Interviewer: The target is Ribonuclease VapC from Actinomycetota. Its sequence is: MTVAYLDTSAAVKLLVEEPESAALVDTLTAMPNLRLAASWLLHTELHCAAGRHPDAIDADAVRTVLDTIDLVDLTRGDMIAAGTLAPLRSNEAIHLAVAIRLGIDDVVTYDQELADAARRAGLGVMSPR
The starting binder is a nanobody, numbered sequentially along its chain: QVQLQESGGGLVQAGGSLRLSCAASGRTISGFAMGWFRQAPGKEREFVAAVSAYGGITYNADSVKGRFTISRDNAKNTVSLQMNSLKPEDTAVYYCAAREWKIGVGKLDEYWGQGTQVTVSS

A model of the two together, with the target as the first chain:
């Protein structure tokens, strides 16, 4: 079983047609025994994005995407760990801290700062193009 | 909305070869990831091989690496599994599967064939 952690930059490509969306979908649908995980931060980020851009992001689609993802609770430990991940911005640091706690081998992201930090932490990074 | 029909199964001696075919109808497979799974009696269904919709990237289970090759032919709307160096452990019902994730809708759809029996005798 393979567990991949999705951040907001990847999840948005499932909701809005962007240049990388076809490659992302291609990878996620073809990988054997893939499970998708994220923290509940993703829930907030996607619903807030849909609220800001209701003409581009359908709220029902957000719910449908989130239903396919295993959302885990944030802990105080995650927040403390995220604070040690400078120079990452706070949301990216929270994503990485949770991915590390879950024992995720692969982070799916298109955010360059998160990708670089994940690699430095010894995690794999997928950004299908 | 896509229907999948497997063919090419049968009885073969250990060390032999078979080629499975999966014919799709209703829709073109050009937008689908395609795969083969198998289920032996009393066991859970397991992944065998997959090929991506666009990039032509293939995945194989460790148990079949070097022996099985998946391929797709979008023009003929088929996916195939070439099975070489067959072992008794490969005996199972083999299922063709198709997966599509619709962007903007967020829905993952999955379709299965009826299965074809492969029996490898020692």
């Amino acid at each position: 079983m393979t567990v991949a952690y999705l951040d907001t930059s990847a999840a948005v490509k499932l909701l809005v047609e962007e240049p990388e969306s076809a490659a992302l979908v291609d990878t996620l649908t073809a990988m054997p025994n893939l499970r998708l995980a994220a923290s509940w931060l993703l829930h907030t980020e996607l619903h807030c994005a849909a609220g800001r851009h209701p003409d581009a992001i359908d709220a029902d689609a957000v719910r449908t995407v989130l239903d396919t993802i295993d959302l885990v609770d944030l802990t105080r430990g995650d927040m403390i760990a995220a604070g040690t991940l400078a120079p990452l911005r706070s949301n990216e640091a929270i994503h990485l801290a949770v991915a590390i706690r879950l024992g995720i081998d692969d982070v799916v992201t298109y955010d360059q700062e998160l990708a670089d930090a994940a690699r430095r932490a010894g995690l794999g990074v997928m950004s299908p193009r | 909305q896509v229907q999948l029909q497997e063919s090419g199964g049968g009885l073969v001696q250990a060390g032999g070869s078979l080629r499975l075919s999966c014919a799709a109808s209703g829709r073109t497979i050009s937008g689908f990831a395609m795969g083969w799974f198998r289920q032996a009696p009393g066991k859970e269904r397991e992944f065998v091989a997959a090929v991506s919709a666009y990039g032509g990237i293939t995945y194989n289970a460790d148990s079949v690496k070097g022996r099985f090759t998946i391929s797709r032919d979008n023009a003929k709307n088929t996916v195939s599994l070439q099975m070489n160096s067959l072992k008794p452990e490969d005996t199972a019902v083999y299922y063709c599967a198709a997966r599509e994730w619709k962007i903007g809708v967020g829905k993952l759809d999955e379709y299965w064939g009826q299965g074809t029996q492969v029996t490898v005798s020692s």
No binding has been measured here; the structures and the effects of every swap alike are computed by a structure prediction model.

Interviewer: Round one makes two swaps together, G55S and D109S. What do the old residues do, and does the pair compromise binding?

Designer: Gly55, in CDR2, makes a backbone hydrogen bond to the target's Asp26. Asp109, in CDR3, has no steady target contact. Binding isn't compromised; it is predicted to strengthen, so both swaps are carried forward. Ser55 keeps the backbone bond and adds a side-chain hydrogen bond to Asp26, a likely source of the gain. Ser109 still touches nothing steadily, but the two swaps aren't separated.

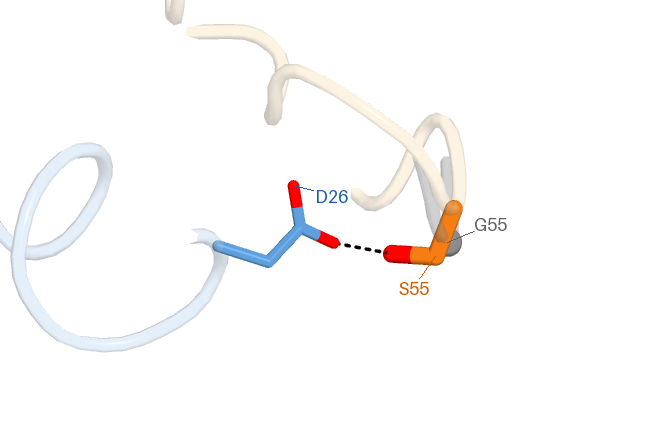
G55S beside the target's Asp26, with the old side chain in gray, the new one in orange and the target in blue. Only one of the repeated predictions is pictured each time, with dashes for its possible hydrogen bonds; only those that persist from model to model count as bonds in the text.

Interviewer: Next come R99H and W101Y, both in CDR3. Compared with the incumbent, does this version improve binding?

Designer: The Arg99 side chain hydrogen-bonds to the backbone of the target's Thr29. Trp101 is buried among the target's Leu14, Val25, Leu28, Thr29, Leu36 and Thr68. No, binding is predicted to decline sharply, and the incumbent stays. His99 has no steady contact, and Tyr101 keeps only Leu14 and Val25. A smaller aromatic ring probably fills this greasy pocket less well, though the pair can't tell us how much each swap costs.

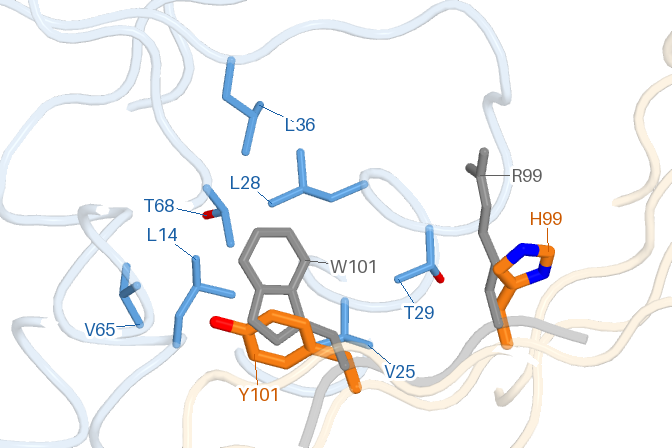
R99H and W101Y near the target's Leu14, Val25, Leu28, Thr29, Leu36, Val65 and Thr68.

Interviewer: Now V105S, also in CDR3. Rank it against the incumbent: which binds more strongly?

Designer: Val105 sits at the edge of the interface, only grazing the target's Ala61 and Thr64. The variant is predicted to be the stronger, and it becomes the incumbent. Ser105 grazes the same two residues, while the binder's Tyr54 gains packing against the target's Val25. Those contacts hardly explain the gain; perhaps a small polar side chain simply suits this edge better than a greasy one.

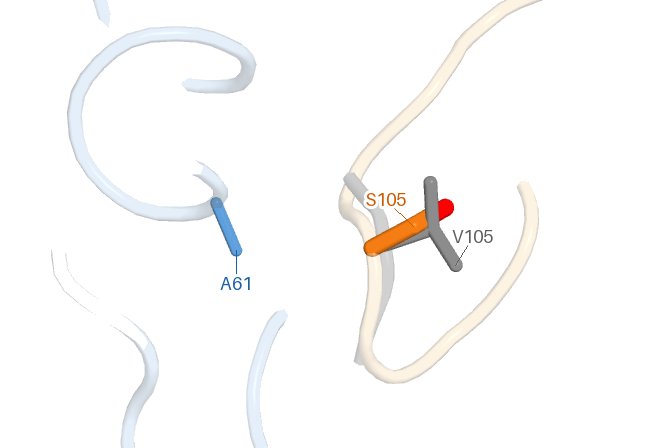
V105S near the target's Ala61.

Interviewer: I103L changes one greasy CDR3 side chain for another. Is it worth pursuing for binding?

Designer: Ile103 packs against the target's Glu17, Ser21 and Val25. It isn't worth pursuing: predicted binding is far worse, and the incumbent stands. Leu103 keeps all three contacts and even adds Leu14, so the contact list doesn't explain the loss. The two side chains are equally greasy but branch at different points, so shape may be what matters.

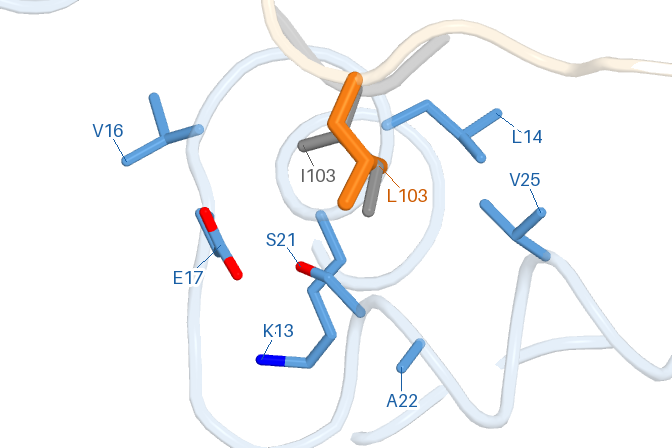
I103L among the target's Lys13, Leu14, Val16, Glu17, Ser21, Ala22 and Val25.

Interviewer: A basic question about CDR2: what does Y54R do to affinity for the target?

Designer: Tyr54 packs on the target's Ala22, Val25 and Asp26, and its backbone hydrogen-bonds to Asp26. The swap is predicted to raise affinity, so Arg54 joins the incumbent. It gives up Val25 but keeps the other contacts, including the backbone bond. Nearby, Ser52 now hydrogen-bonds to Asp26 instead of packing on it, and Tyr59 packs on Met31. A positive charge beside the acidic Asp26 is a plausible reason.

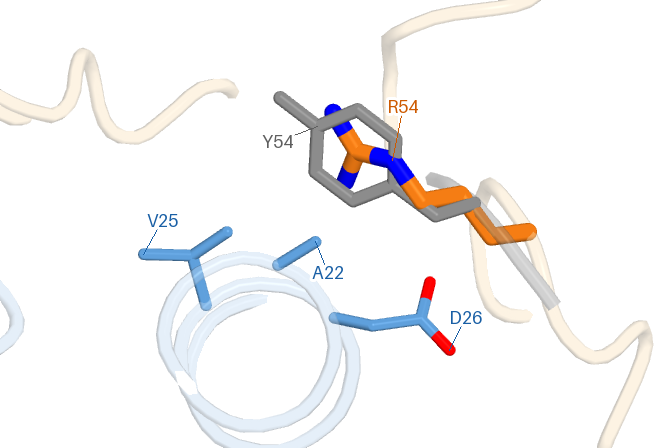
Y54R facing the target's Ala22, Val25 and Asp26.

Interviewer: S52Y puts a large aromatic side chain into CDR2. Can you summarise the binding consequence?

Designer: Ser52 is a small residue with a hydrogen bond to the target's Asp26. The consequence is much reduced binding, by prediction, and the incumbent is kept. Tyr52 packs on Asp26, Thr27 and Ala30, but the hydrogen bond goes. So do Ala53's backbone bond and Ser55's side-chain bond to Asp26, along with Tyr59's packing on Ala30. The bulk probably disturbs its neighbours more than its new packing repays.

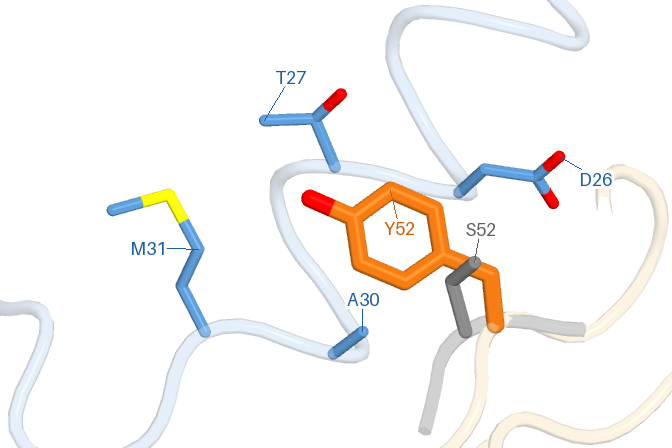
S52Y near the target's Asp26, Thr27, Ala30 and Met31.

Interviewer: W101R returns to the CDR3 tryptophan. Tell me if it compromises binding.

Designer: In the incumbent, Trp101 still packs on the target's Leu14, Val25, Leu28, Thr29, Leu36 and Thr68. Yes, binding is predicted to be compromised, and the swap is dropped. Arg101 packs only on Val25 and Thr29, with a hydrogen bond to Thr29, while Ile103 picks up Val16. A charged side chain is likely a poor substitute for a broad aromatic one among so many greasy neighbours.

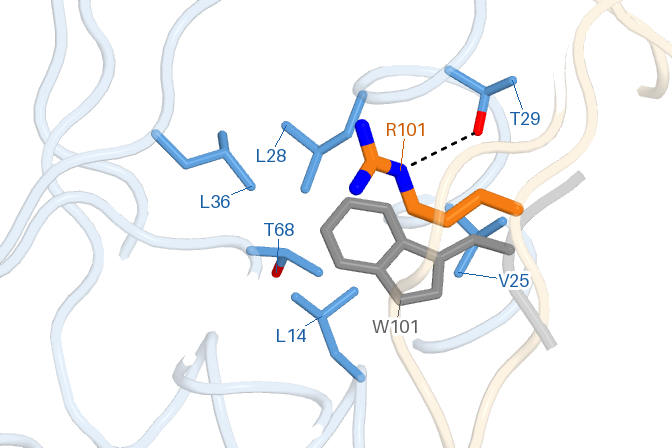
W101R among the target's Leu14, Val25, Leu28, Thr29, Leu36 and Thr68.

Interviewer: G106S gives a CDR3 glycine a small side chain. Compared with the incumbent, does binding improve?

Designer: Gly106 runs close to the target, just brushing Leu14, Thr64 and Val65. No, binding is predicted to decline a great deal, and the incumbent stays. Yet Ser106 gains a hydrogen bond to the backbone of Leu14 and packs on Val65, so the contacts alone don't account for the drop. Possibly there is too little room here for any side chain.

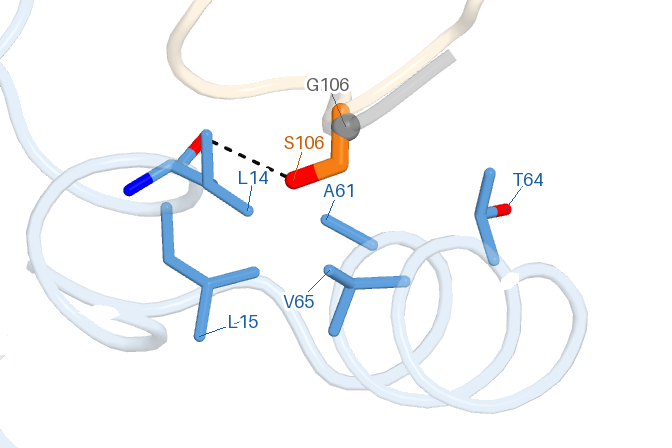
G106S near the target's Leu14, Leu15, Ala61, Thr64 and Val65.

Interviewer: K107T and L108S arrive together. Rank the pair against the incumbent.

Designer: Both residues are peripheral: Lys107 grazes the target's Thr64, and Leu108 grazes Thr29 and Thr68. The incumbent is predicted to bind more strongly, so it remains. Thr107 still grazes Thr64, Ser108 keeps only Thr68, and Trp101 loses its packing on Thr29. That last change may contribute, but the round can't say which swap is responsible.

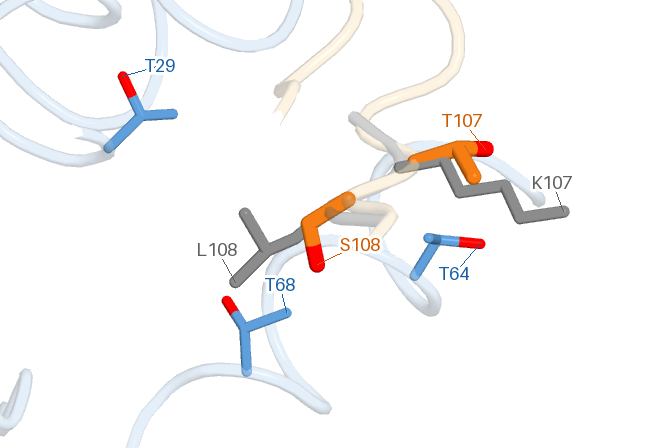
K107T and L108S near the target's Thr29, Thr64 and Thr68.

Interviewer: R54S and I103V touch two separate parts of the interface. Is this variant worth pursuing for binding?

Designer: Arg54 packs on the target's Ala22 and Asp26 and makes a backbone hydrogen bond to Asp26; Ile103 packs on Glu17, Ser21 and Val25. Not for binding: the prediction is about level, and the incumbent stays. Ser54 keeps the backbone bond and adds a side-chain one to Asp26, which may offset the lost packing. Val103 packs on Val16, Glu17 and Ser21.

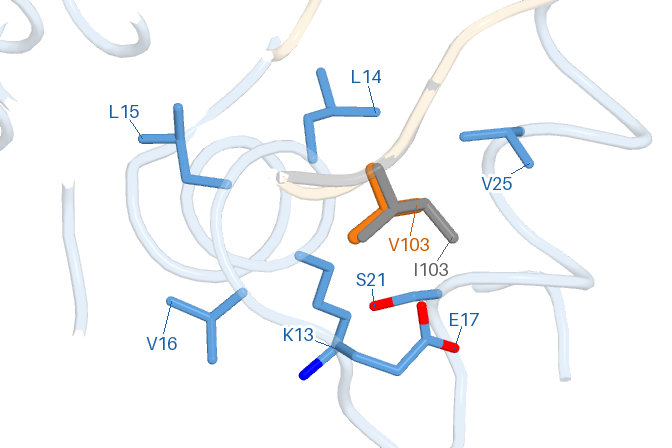
I103V among the target's Lys13, Leu14, Leu15, Val16, Glu17, Ser21 and Val25.

Interviewer: R54Y and S55G restore the starting residues at two CDR2 positions. What does that do to affinity?

Designer: Arg54 has the contacts just described, and Ser55 holds Asp26 through both backbone and side chain. The pair is predicted to reduce affinity, so it isn't adopted. Tyr54 regains Val25, Ser52 packs on Asp26 and Arg99 packs on Thr29, but Gly55 keeps only its backbone bond. Losing a positive charge and a hydroxyl beside an acidic residue fits the decline, without showing which loss matters more.

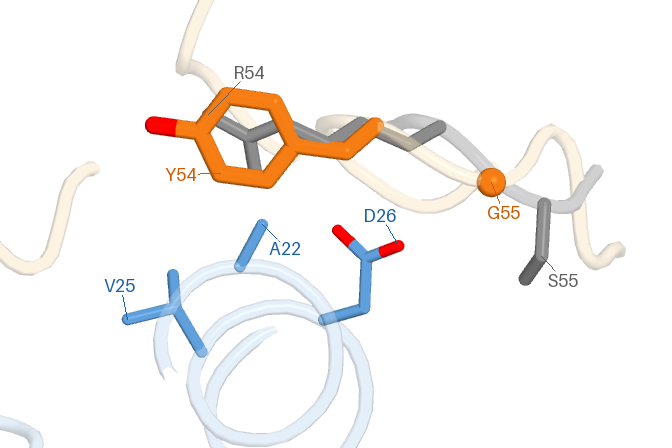
R54Y and S55G near the target's Ala22, Val25 and Asp26.

Interviewer: S52N is a gentler change than the tyrosine tried there. Summarise its binding consequence.

Designer: Ser52 hydrogen-bonds to the target's Asp26. Reduced binding is predicted, and the incumbent holds. Asn52 keeps that bond and also packs on Asp26, so the contacts don't explain the loss. Since both larger residues tried here fare worse, size is a reasonable suspect.

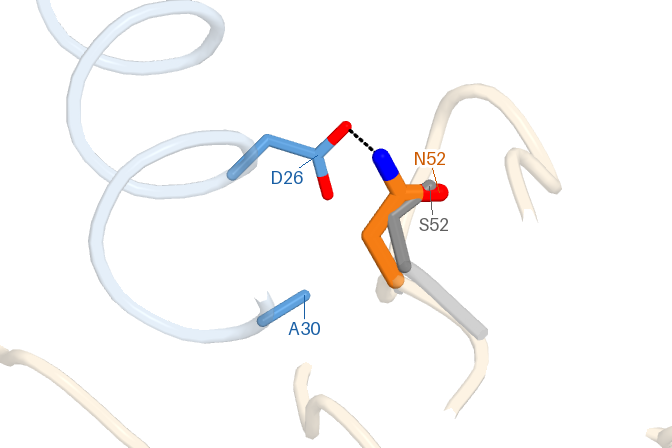
S52N near the target's Asp26 and Ala30.

Interviewer: A33G trims a CDR1 side chain to nothing. Tell me if it compromises binding.

Designer: Ala33 packs its small methyl group on the target's Thr29 and Ala30. Yes, the prediction is that binding is compromised, and Ala33 stays. Gly33 only grazes Thr29. Arg99 now packs on Thr29 but loses its hydrogen bond to that residue's backbone, and Trp101 no longer packs there. Losing the methyl probably leaves this patch less well filled.

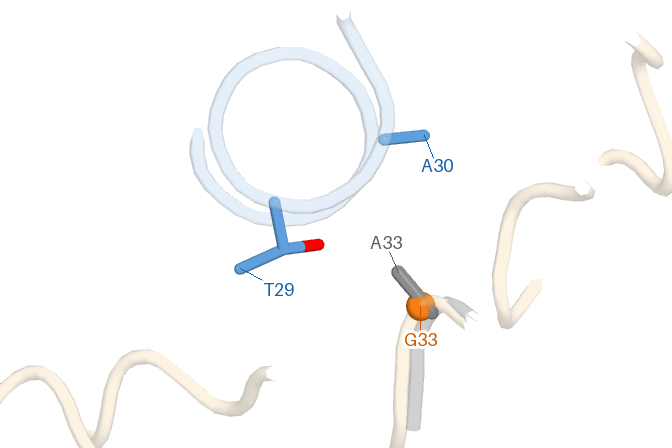
A33G near the target's Thr29 and Ala30.

Interviewer: W101H and G106N are made together in CDR3. Does this version improve on the incumbent?

Designer: Trp101 fills the pocket from Leu14 to Thr68, while Gly106 skims Leu14, Thr64 and Val65. No, binding is predicted to decline severely, and the incumbent stays. The model can't place either new side chain with confidence, so there are no contacts to interpret. Histidine is smaller and more polar than tryptophan, and asparagine adds bulk where glycine has none; either could hurt.

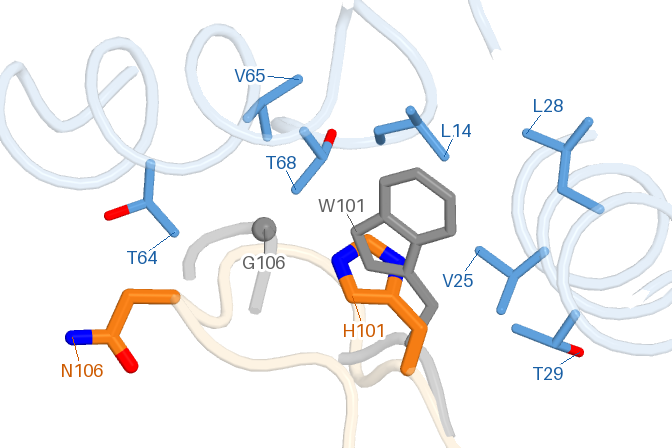
W101H and G106N near the target's Leu14, Val25, Leu28, Thr29, Thr64, Val65 and Thr68.

Interviewer: S105I puts a greasy residue back at position 105. Which ranks higher, this or the incumbent?

Designer: Ser105 grazes the target's Ala61 and Thr64. The incumbent is predicted to be much the stronger, and it stays. Ile105 grazes the same pair, but Trp101 loses Leu28 and Thr29, and Gly104's backbone hydrogen bond shifts from Leu14 to Leu15. New packing by Phe37 on Pro32 and Ile103 on Val16 doesn't compensate. A bulky greasy side chain seems to suit this edge poorly.

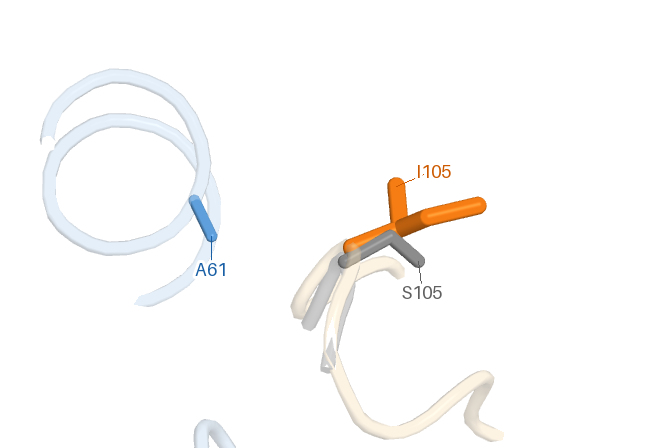
S105I near the target's Ala61.

Interviewer: I103V now comes alone. Is it worth pursuing for binding?

Designer: Ile103 packs on the target's Glu17, Ser21 and Val25. Not for binding: it is predicted to be about unchanged, and the incumbent is retained. Val103 keeps all three contacts and adds Val16. Valine is slightly smaller but branches at the same point as isoleucine, which may be why it is tolerated.

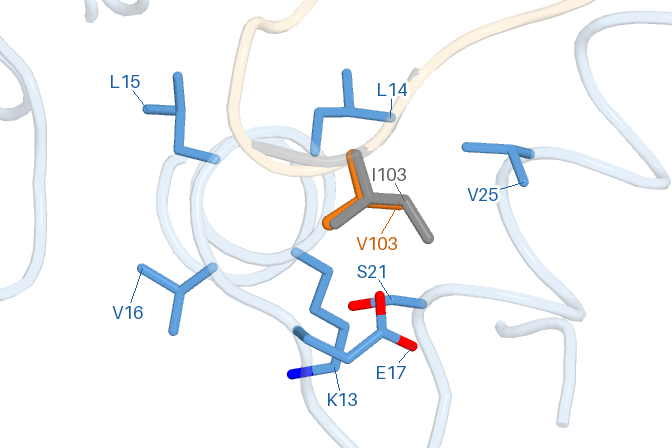
I103V, as a single swap, near the target's Lys13, Leu14, Leu15, Val16, Glu17, Ser21 and Val25.

Interviewer: And I103Y, an aromatic at the same position: what does it do to affinity?

Designer: It replaces the same compact side chain, which rests on Glu17, Ser21 and Val25. Affinity is predicted to fall steeply, so the incumbent stays. Tyr103 gains hydrogen bonds to the backbones of Ser21 and Ala22 but loses Glu17, and Trp101 loses Leu28, Thr29 and Leu36. The larger ring probably costs the tryptophan its good fit.

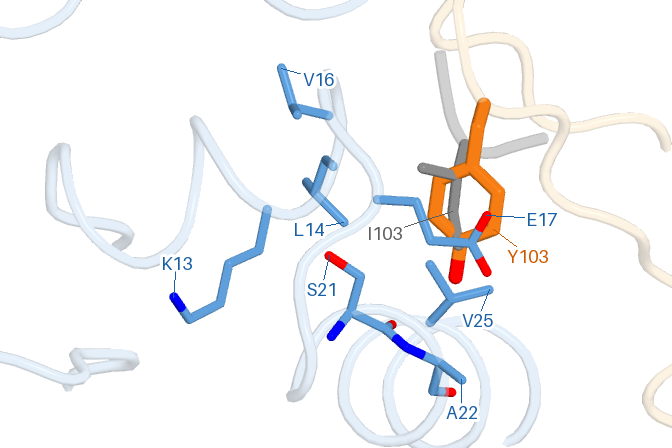
I103Y among the target's Lys13, Leu14, Val16, Glu17, Ser21, Ala22 and Val25.

Interviewer: G31T is in CDR1. Can you summarise its binding consequence?

Designer: Gly31 has no steady contact with the target. Binding is predicted to be essentially unaltered, and the incumbent is kept. Thr31 makes no steady contact either, which fits the lack of effect.

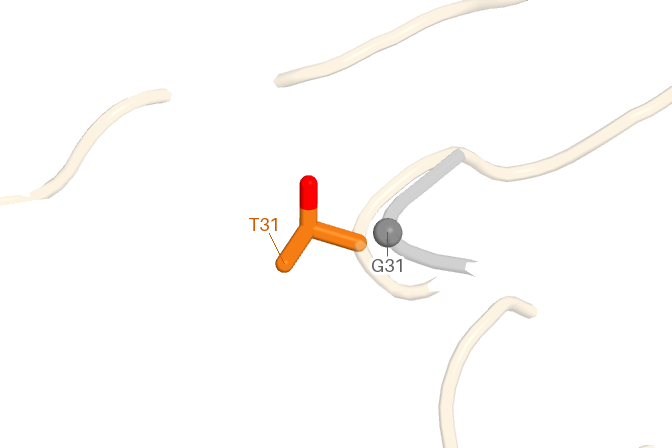
G31T in CDR1, with no target residue close enough to draw.

Interviewer: Where does that leave the design?

Designer: The overall best is the version that carries G55S, D109S, V105S and Y54R. It is predicted to bind far better than the start. Its sequence is: QVQLQESGGGLVQAGGSLRLSCAASGRTISGFAMGWFRQAPGKEREFVAAVSARSGITYNADSVKGRFTISRDNAKNTVSLQMNSLKPEDTAVYYCAAREWKIGSGKLSEYWGQGTQVTVSS

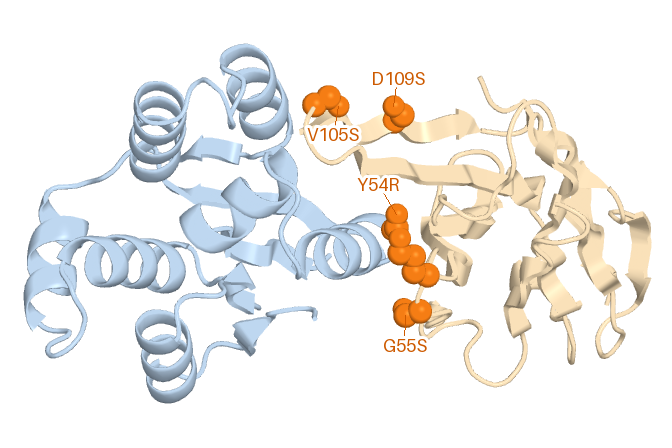
The whole complex, with the target in pale blue, the binder in pale orange and the four changed side chains as orange spheres.

Interviewer: What, then, does this target want from a binder?

Designer: The predictions favor a broad aromatic in the greasy pocket formed by Leu14, Val25, Leu28 and Leu36. Trp101 fills it; arginine alone does worse, and tyrosine and histidine fail in company with other swaps. Beside it, position 103 wants a compact side chain such as isoleucine or valine, not leucine or tyrosine.

Around Asp26, they favor small hydrogen-bonding residues and perhaps a positive charge. Keep Ser52 small. Arg54 beats tyrosine, though serine may serve about as well, judging from a paired round. Ser55 looks helpful, but it is never tested alone.

Keep the methyl of Ala33 against Thr29 and Ala30. At the edge, position 105 favors small, polar serine over valine or isoleucine. Gly106 is best left bare: serine alone is costly there. Lys107 and Leu108 are better left together as they are, since their joint replacement hurts. Position 31 seems indifferent, and the roles of Arg99 and Ser109 remain unisolated.

Above all, avoid judging a swap by its new contacts alone. Several here gain a hydrogen bond or extra packing and are still predicted to bind worse.